Designing a nanobody against an Actinomycetes acyl carrier protein

Target, acyl carrier protein: MSTQLTLDELKEFLARAVGEDESVDLDGDVLDTNLMDLGFDSLAIIDTTSRLERHFKIKIPESAAADIETPRHLLDLVNQQVALAGSTV

Starting nanobody (numbered sequentially, not by an antibody scheme): EVQLLESGGGEVQPGGSLRLSCAASGFTGPFIFMSWYRQAPGKQREWVSTIGNLGLTAYAESVKGRFTISRDNAKNTLYLQMSSLRAEDTAVYYCAATASTEYTGGPSDESFYDYWGQGTLVTVKP

Folding the sequences together gives this model.
Amino acid sequence: MSTQLTLDELKEFLARAVGEDESVDLDGDVLDTNLMDLGFDSLAIIDTTSRLERHFKIKIPESAAADIETPRHLLDLVNQQVALAGSTV
Amino acid sequence: EVQLLESGGGEVQPGGSLRLSCAASGFTGPFIFMSWYRQAPGKQREWVSTIGNLGLTAYAESVKGRFTISRDNAKNTLYLQMSSLRAEDTAVYYCAATASTEYTGGPSDESFYDYWGQGTLVTVKP
Repeated sequence: MSTQLTLDELKEFLARAVGEDESVDLDGDVLDTNLMDLGFDSLAIIDTTSRLERHFKIKIPESAAADIETPRHLLDLVNQQVALAGSTV
Repeated sequence: EVQLLESGGGEVQPGGSLRLSCAASGFTGPFIFMSWYRQAPGKQREWVSTIGNLGLTAYAESVKGRFTISRDNAKNTLYLQMSSLRAEDTAVYYCAATASTEYTGGPSDESFYDYWGQGTLVTVKP
């Protein structure tokens, strides 16, 4: 069981958030590229975040989620919250 | 050389409030996690609270609802607002920090942190 989200796993979650007729290019180093420049609108980002929350059994506060702009930001939020959830035990 | 310096400790009556600060110097990048720990006389040091550089927080159950952790990235400073203080909160409070992006282990594990302050004493009078 992975205790950290990898970039490759995040790319899989992001790919599920776009429509069947849309393609996005997630090849290469996209960590710091704005998600909307990659083709993900606000609904796709919200959907991806919600699915990540369910997968890792975490909650990302709305105030923190509002600032998600890049894959790195989302990756870091998820992995930090997973680490913090471990601290409460 | 990275240094963490706590301040704001002192004596307070039960039910009172204090605000602790931890100033970081000698470090140019952001710490990923910063934490407060405390050690009462004769006891093992225990985790109190952690804040990440993206604003995510966690608290020990014993302080949840009474303590608020925050950080000011512009001043590179960590804070702990303590309210409704009790005698069992009497301890030396320590600031700890890490810049590691490897999220193995947890912020409540002391080996997780690279840097530690010298501590500031909080005494809640009986």

All structures and binding effects here are model predictions, so experiments could tell a different story.

1. The first mutant is p.Thr57Ser, in CDR2, where the threonine only grazes target Leu84. Predicted recognition of the target is about equal to that of the parent, meaning the best design so far, and the edit is not kept. Serine grazes Leu84 in the same way, so the threonine's methyl group probably contributes little.

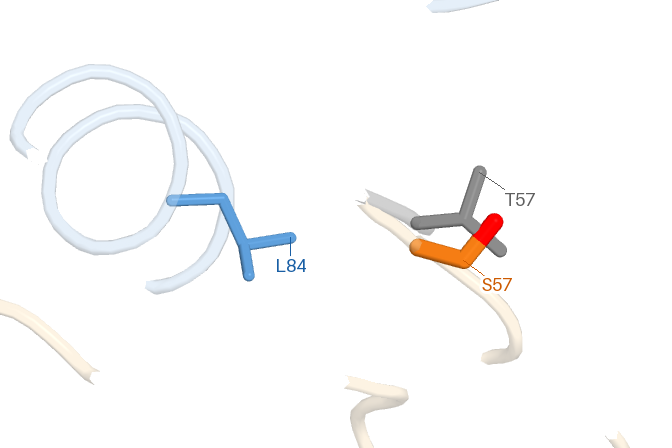
Close-up of p.Thr57Ser by target Leu84, with the old side chain gray, the new one orange and the target blue. The close-ups each come from a single predicted structure, whose polar contacts are dashed; the description keeps to bonds found in a majority of the models.

2. In p.Ala58Pro + p.Ser108Glu, the CDR2 alanine rests against target Leu84, while the CDR3 serine lies against target Ser87 and shares a backbone hydrogen bond with it. This mutant is predicted to bind less tightly than the parent. Pro58 still meets Leu84, but Glu108 only skims target Ser87 and Thr88, and the hydrogen bond is gone. Binder Trp47 also leaves Ser87, although binder Leu56 gains Leu84. The loosening around Ser87 is a plausible cause, but neither edit is tested alone.

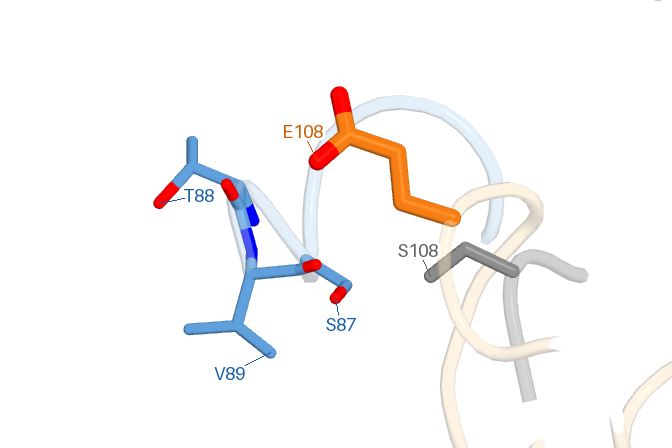
The p.Ser108Glu edit with target Ser87, Thr88 and Val89.

3. The pair p.Pro107Phe + p.Ser108Thr changes the CDR3 proline that sits on target Ala83 and Leu84, and the serine bonded to target Ser87. The mutant is modelled as a worse binder than the parent. Phe107 keeps the proline's contacts and adds Ser87, but Thr108 loses the hydrogen bond and hardly reaches that residue, and binder Trp47 lets go of it too. Threonine retains a hydroxyl, so the trouble may lie in side-chain bulk or loop shape.

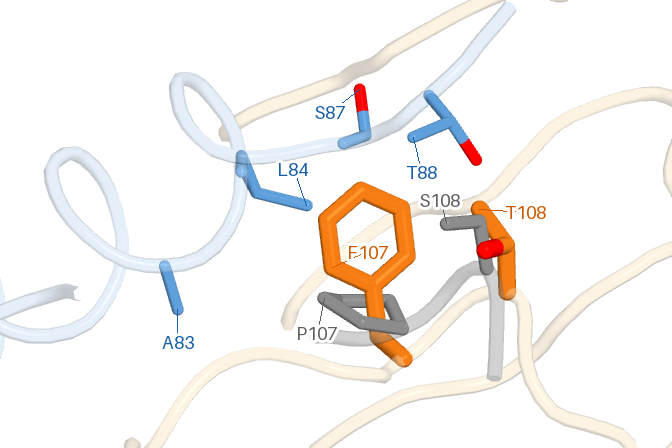
The p.Pro107Phe + p.Ser108Thr edits with target Ala83, Leu84, Ser87 and Thr88.

4. Next is p.Leu56Phe + p.Ser108Asp. The CDR2 leucine nestles among target Pro61, Leu77, Gln80 and Gln81, and the serine holds target Ser87. Introduce both and you get a steep decline in predicted binding. The mutant cannot be placed reliably on the target, so there are no new contacts to read. A rigid ring may fit the leucine's site poorly, a carboxylate may be unwelcome by Ser87, or both.

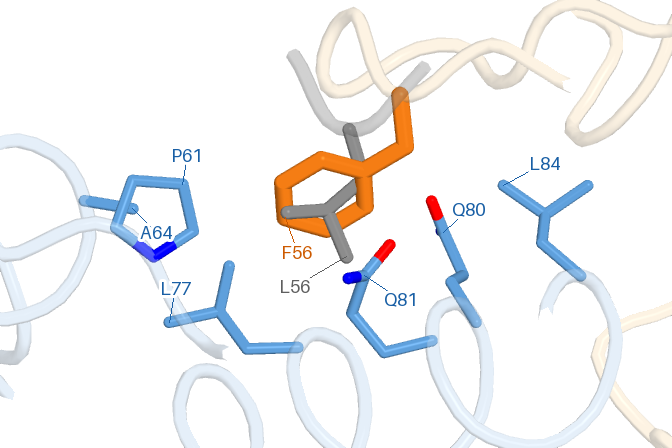
The p.Leu56Phe edit among target Pro61, Ala64, Leu77, Gln80, Gln81 and Leu84.

5. With p.Ile32Gly + p.Pro107Val, the residues replaced are a CDR1 isoleucine that brushes target Gln80 and the proline on target Ala83 and Leu84. Modelling suggests that the binder loses affinity. Gly32 still brushes Gln80, and Val107 adds target Ser87 to the proline's contacts. Binder Leu54 and Leu56 gain backbone hydrogen bonds to Gln80, while binder Tyr103 loses target Asn79. These contacts do not readily explain the loss, but both edits free up the backbone and might leave the loops less well organized.

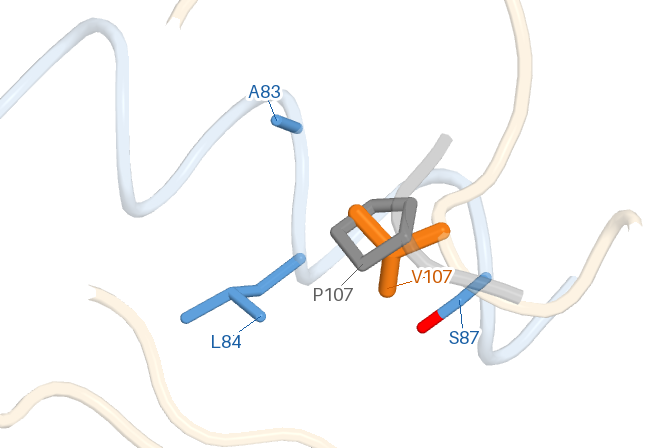
The p.Pro107Val edit with target Ala83, Leu84 and Ser87.

6. Both edits of p.Leu56Asn + p.Ala58Tyr fall in CDR2, where the leucine contacts target Pro61, Leu77, Gln80 and Gln81 and the alanine contacts target Leu84. The predicted outcome is a large loss of affinity. No dependable bound arrangement emerges. Asparagine puts a polar amide into a partly greasy site, and tyrosine needs far more room than alanine, so either could be responsible.

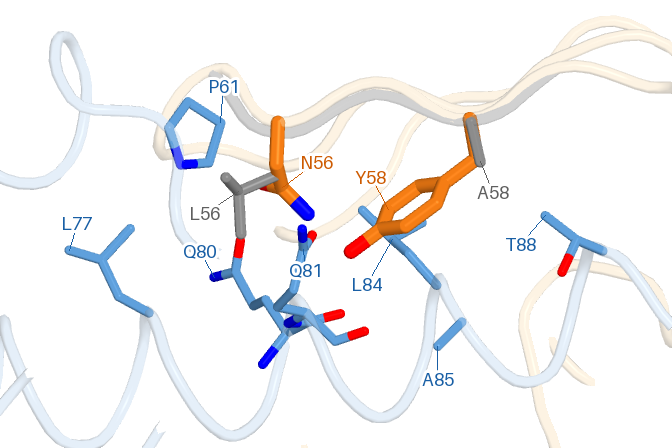
The p.Leu56Asn + p.Ala58Tyr mutant laid onto the parent's pose, with target residues including Pro61, Leu77, Gln81 and Leu84.

7. The mutant p.Asn53Lys + p.Glu102Gly replaces a CDR2 asparagine that hydrogen-bonds to target Gln80 and a CDR3 glutamate in marginal contact with target Gln4. Predicted recognition is far poorer than in the parent, and the binder's position becomes uncertain. Lysine is longer than asparagine and its side chain cannot accept a hydrogen bond, so it may be a poor partner for Gln80. The glycine could also loosen CDR3.

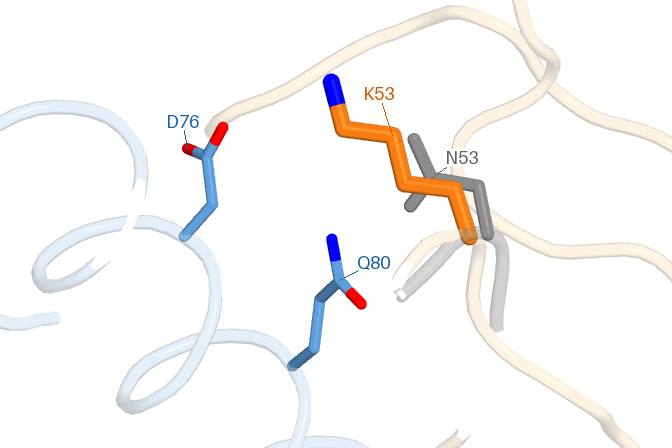
The p.Asn53Lys edit with target Asp76 and Gln80.

8. In p.Phe33Arg + p.Glu102Asp, the CDR1 phenylalanine lies across target Gln80 and Leu84, and the glutamate is again the one near target Gln4. This mutant is expected to bind far less tightly than the parent. It yields no trustworthy complex to inspect. Putting a charge where a ring covered Leu84 looks more disruptive than shortening a peripheral acid, though that is an inference from chemistry alone.

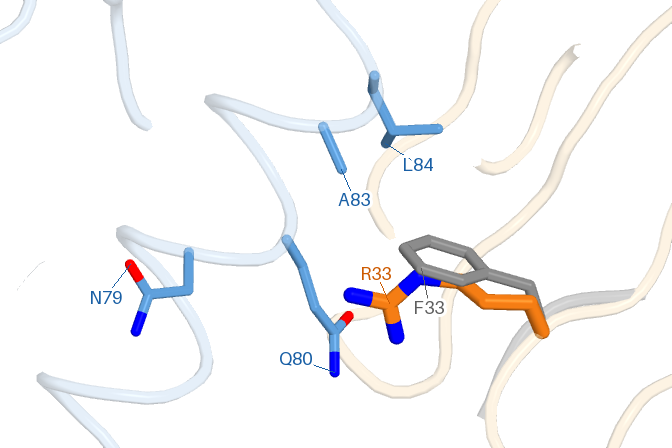
The p.Phe33Arg edit laid onto the parent's pose, with target Asn79, Gln80, Ala83 and Leu84.

9. The single edit p.Ile32His returns to the CDR1 isoleucine at the edge of target Gln80. The mutant is computed to be a worse binder than the parent. Histidine touches Gln80 just as lightly, and binder Leu56 gains target Leu84, so the contacts do not explain the result. Isoleucine may help support CDR1, which would also fit the glycine result in mutant 5.

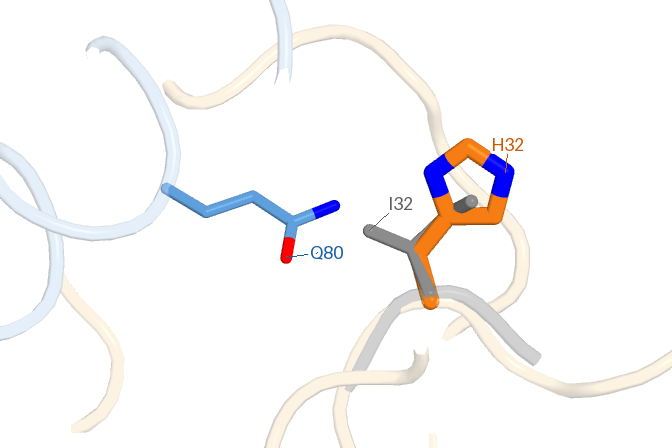
The p.Ile32His edit beside target Gln80.

10. The pair p.Thr101Arg + p.Gly106Leu alters CDR3 residues with only faint contacts, the threonine to target Gln4 and the glycine to target Ala83 and Ser87. Make these edits and you get an improvement in predicted binding, so this becomes the parent. Arg101 forms a salt bridge with target Asp76, despite sitting near the like charge of target Arg72. Leu106 settles against target Gly86, while binder Leu54 loses target Gln80. The charge pairing and the added nonpolar cover could both help, and their shares cannot be separated.

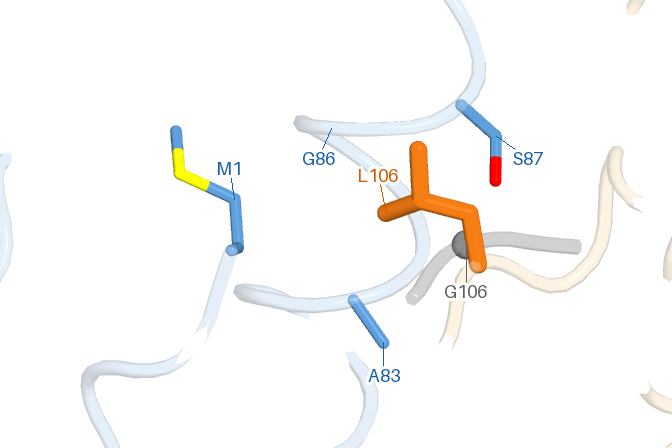
The p.Gly106Leu edit with target Met1, Ala83, Gly86 and Ser87.

11. In p.Gly105Ile + p.Ser111Gly, neither original CDR3 residue has a lasting contact with the target. Modelling suggests that the binder gains affinity, and both edits are carried forward. The new residues make no lasting contact either. However, binder Arg101 gains a backbone hydrogen bond to target Gln4, and binder Tyr103 and Leu106 both come to rest on target Ala83. Moving the flexible glycine to another point may let the loop present its contact residues better.

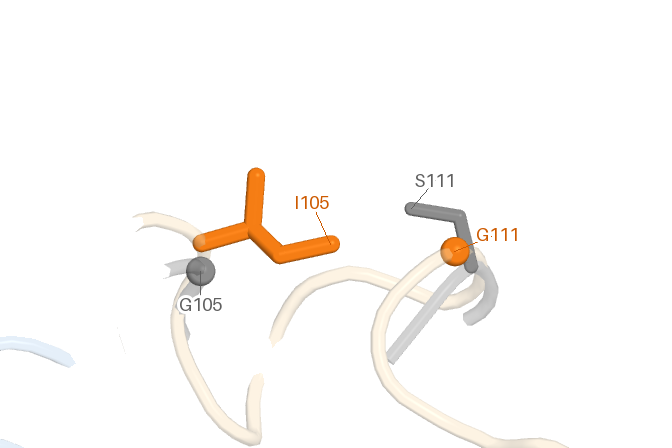
The p.Gly105Ile + p.Ser111Gly edits, with no target residue close enough to draw.

12. The edit p.Thr57Ser comes up again on the current parent, whose threonine still only grazes target Leu84. The predicted outcome is essentially no change in affinity, and the parent stays. Serine makes the same slight contact, suggesting that the CDR3 edits have not made this methyl group any more important.

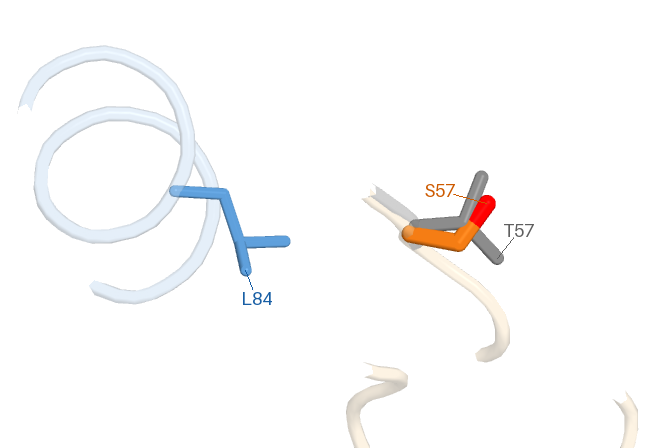
The p.Thr57Ser edit beside target Leu84.

13. With p.Phe112Leu, a CDR3 phenylalanine that has no persistent target contact is replaced. Predicted recognition improves over the parent, and this mutant takes its place. Leu112 also stays off the target, but binder Tyr103 gains hydrogen bonds to target Asp76 and Gln80, giving up a backbone hydrogen bond to target Gln4 and its contact with target Ala83. The effect appears indirect, perhaps because the smaller side chain lets the loop aim the tyrosine at these polar partners.

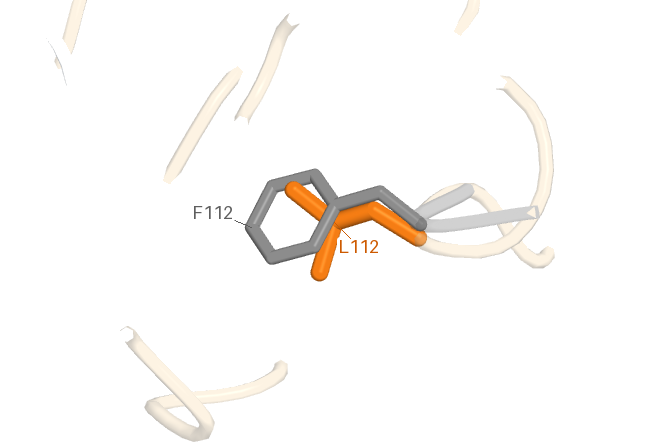
The p.Phe112Leu edit, with no target residue near enough to be shown.

14. The edit p.Tyr103Met replaces that CDR3 tyrosine, which lies against target Gln4, Asp76, Asn79 and Gln80 and hydrogen-bonds to Asp76 and Gln80. The mutant is predicted to bind less tightly than the parent. Methionine touches target Gln4, Asn79 and Ala83 but makes neither hydrogen bond. Binder Arg101 also loses its backbone bond to Gln4 and its close packing against Asp76. This polar patch seems to need tyrosine's hydroxyl, held in place by a rigid ring.

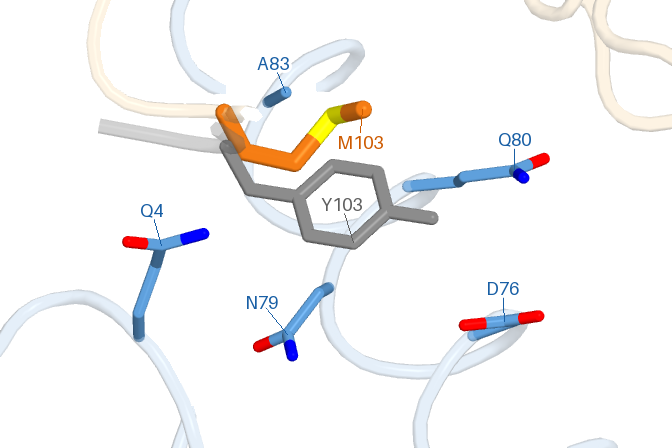
The p.Tyr103Met edit with target Gln4, Asp76, Asn79, Gln80 and Ala83.

15. In p.Gly52Thr + p.Pro107Leu, the CDR2 glycine scarcely meets target Gln80, and the proline sits on target Ala83 and Leu84. The mutant is modelled as a far worse binder than the parent. Yet Thr52 hydrogen-bonds to Gln80 and presses on it and Leu84, while Leu107 keeps the proline's contacts and adds target Ser87, with a backbone hydrogen bond. Other binder residues gain contacts too, but binder Phe33 loses Leu84, Leu106 loses Ala83, and Arg101 loses its bond to target Gln4. The contacts alone do not account for so large a drop. Replacing glycine and proline may disturb the shapes of the loops.

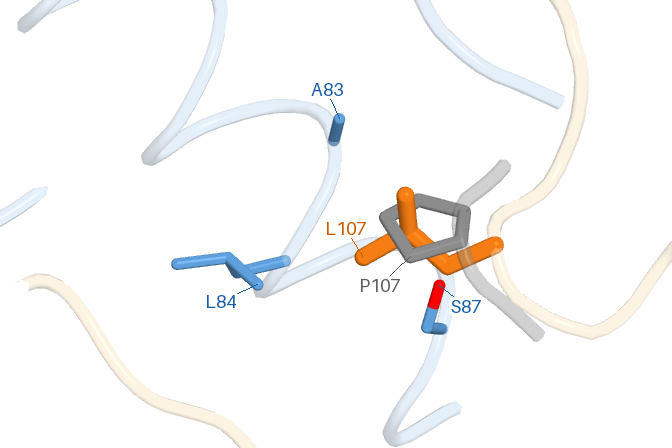
The p.Pro107Leu edit with target Ala83, Leu84 and Ser87.

16. The pair p.Leu56Tyr + p.Thr57Ser changes the leucine among target Pro61, Leu77, Gln80 and Gln81, plus the threonine grazing target Leu84. Introduce them and predicted binding declines. Tyr56 keeps the leucine's partners except Gln80, which binder Leu54 picks up, and binder Trp47 loses target Thr88. Ser57 still grazes Leu84 and is neutral alone on earlier parents, so the tyrosine is the likely cause. Together with mutants 4 and 6, this suggests a site suited to a medium aliphatic side chain.

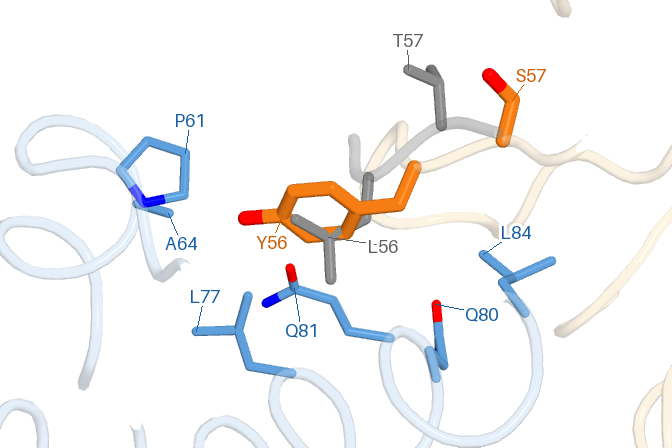
The p.Leu56Tyr + p.Thr57Ser edits with target Pro61, Ala64, Leu77, Gln80, Gln81 and Leu84.

17. The edit p.Glu102Asn removes the charge from the CDR3 residue that lightly touches target Gln4. Modelling suggests that the binder retains about the same affinity, and the parent is unchanged. Asn102 is equally peripheral, and binder Tyr103 regains its backbone hydrogen bond to Gln4. The acid appears dispensable, which points toward positions 53 and 33 in mutants 7 and 8, although those have a different parent and different residues at 102.

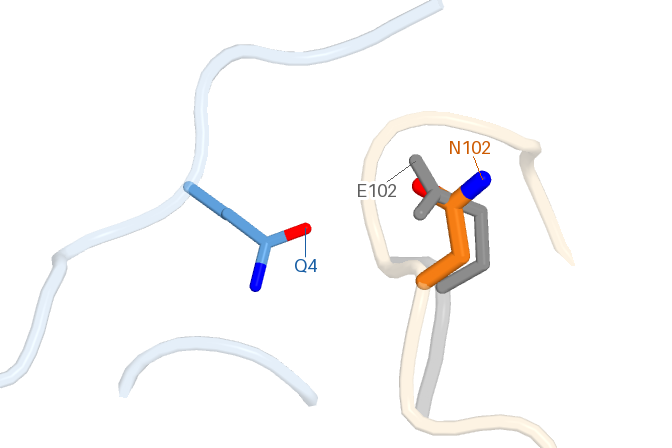
The p.Glu102Asn edit beside target Gln4.

18. In p.Leu54Phe + p.Tyr59Val, both in CDR2, the leucine leans on target Asp76 and Leu77 and the tyrosine just reaches target Thr88. The predicted outcome is no real change in affinity, so neither edit is kept. Phe54 holds the leucine's contacts and adds target His73, while Val59 stays at the fringe of Thr88. There seems to be room for a ring at 54, though offsetting effects of the two edits cannot be excluded.

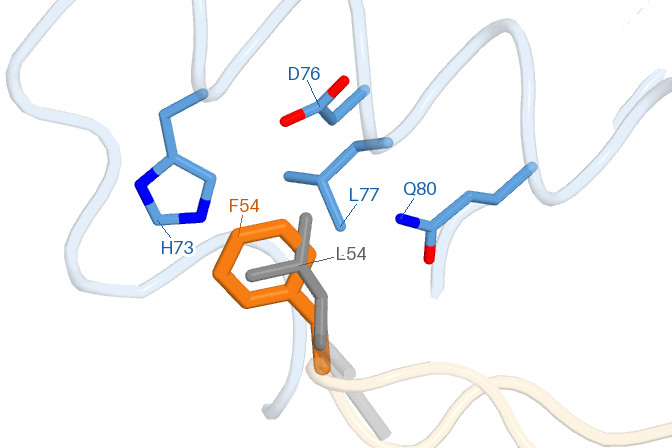
The p.Leu54Phe edit with target His73, Asp76, Leu77 and Gln80.

The best design overall is mutant 13, which carries p.Thr101Arg + p.Gly105Ile + p.Gly106Leu + p.Ser111Gly + p.Phe112Leu. It is predicted to bind far better than the starting nanobody, and its interface is modelled with confidence.

Final sequence: EVQLLESGGGEVQPGGSLRLSCAASGFTGPFIFMSWYRQAPGKQREWVSTIGNLGLTAYAESVKGRFTISRDNAKNTLYLQMSSLRAEDTAVYYCAATASREYTILPSDEGLYDYWGQGTLVTVKP

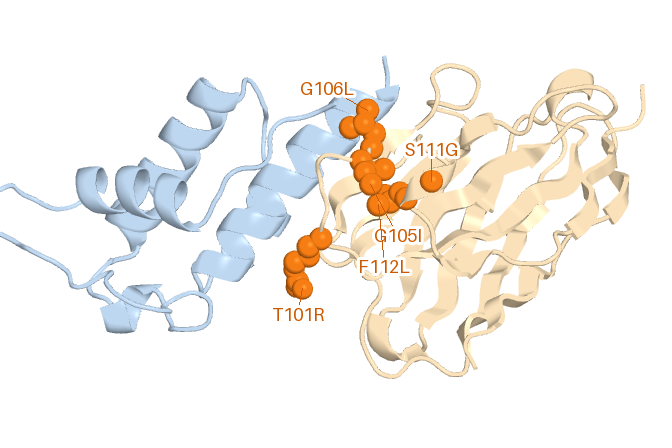
The whole final complex, with the target pale blue, the binder pale orange and the side chains that differ from the start as orange spheres.

The predictions favor a binder that covers the target's helical stretch from Asp76 to Thr88, with polar partners for Asp76 and Gln80 and mostly nonpolar ones for Leu77 and Leu84. In CDR1 and CDR2, that means an aromatic Phe33 over target Gln80 and Leu84, a neutral amide at Asn53 bonding to Gln80, and an aliphatic Leu56 by target Pro61 and Leu77. The binder's small Thr50 and Ala58 also meet Leu84, and its framework Trp47 covers target Ser87 and Thr88.

In CDR3, they favor a positive Arg101 and a hydrogen-bonding Tyr103 facing target Asp76, a nonpolar Leu106 over target Ala83 and Gly86, Pro107 on target Ala83 and Leu84, and a small Ser108 at target Ser87. Binder Ile105 with Gly111, and separately Leu112, seem to help through loop shape.

Binder positions 54, 57, 59 and 102 tolerate some change without predicted gain. The predictions argue against replacing Ile32 or Tyr103. From paired edits, they also argue against a positive charge at 33 or 53, a ring or an amide at 56, and larger side chains at 52, 58, 107 or 108, even where the larger residue makes extra contacts.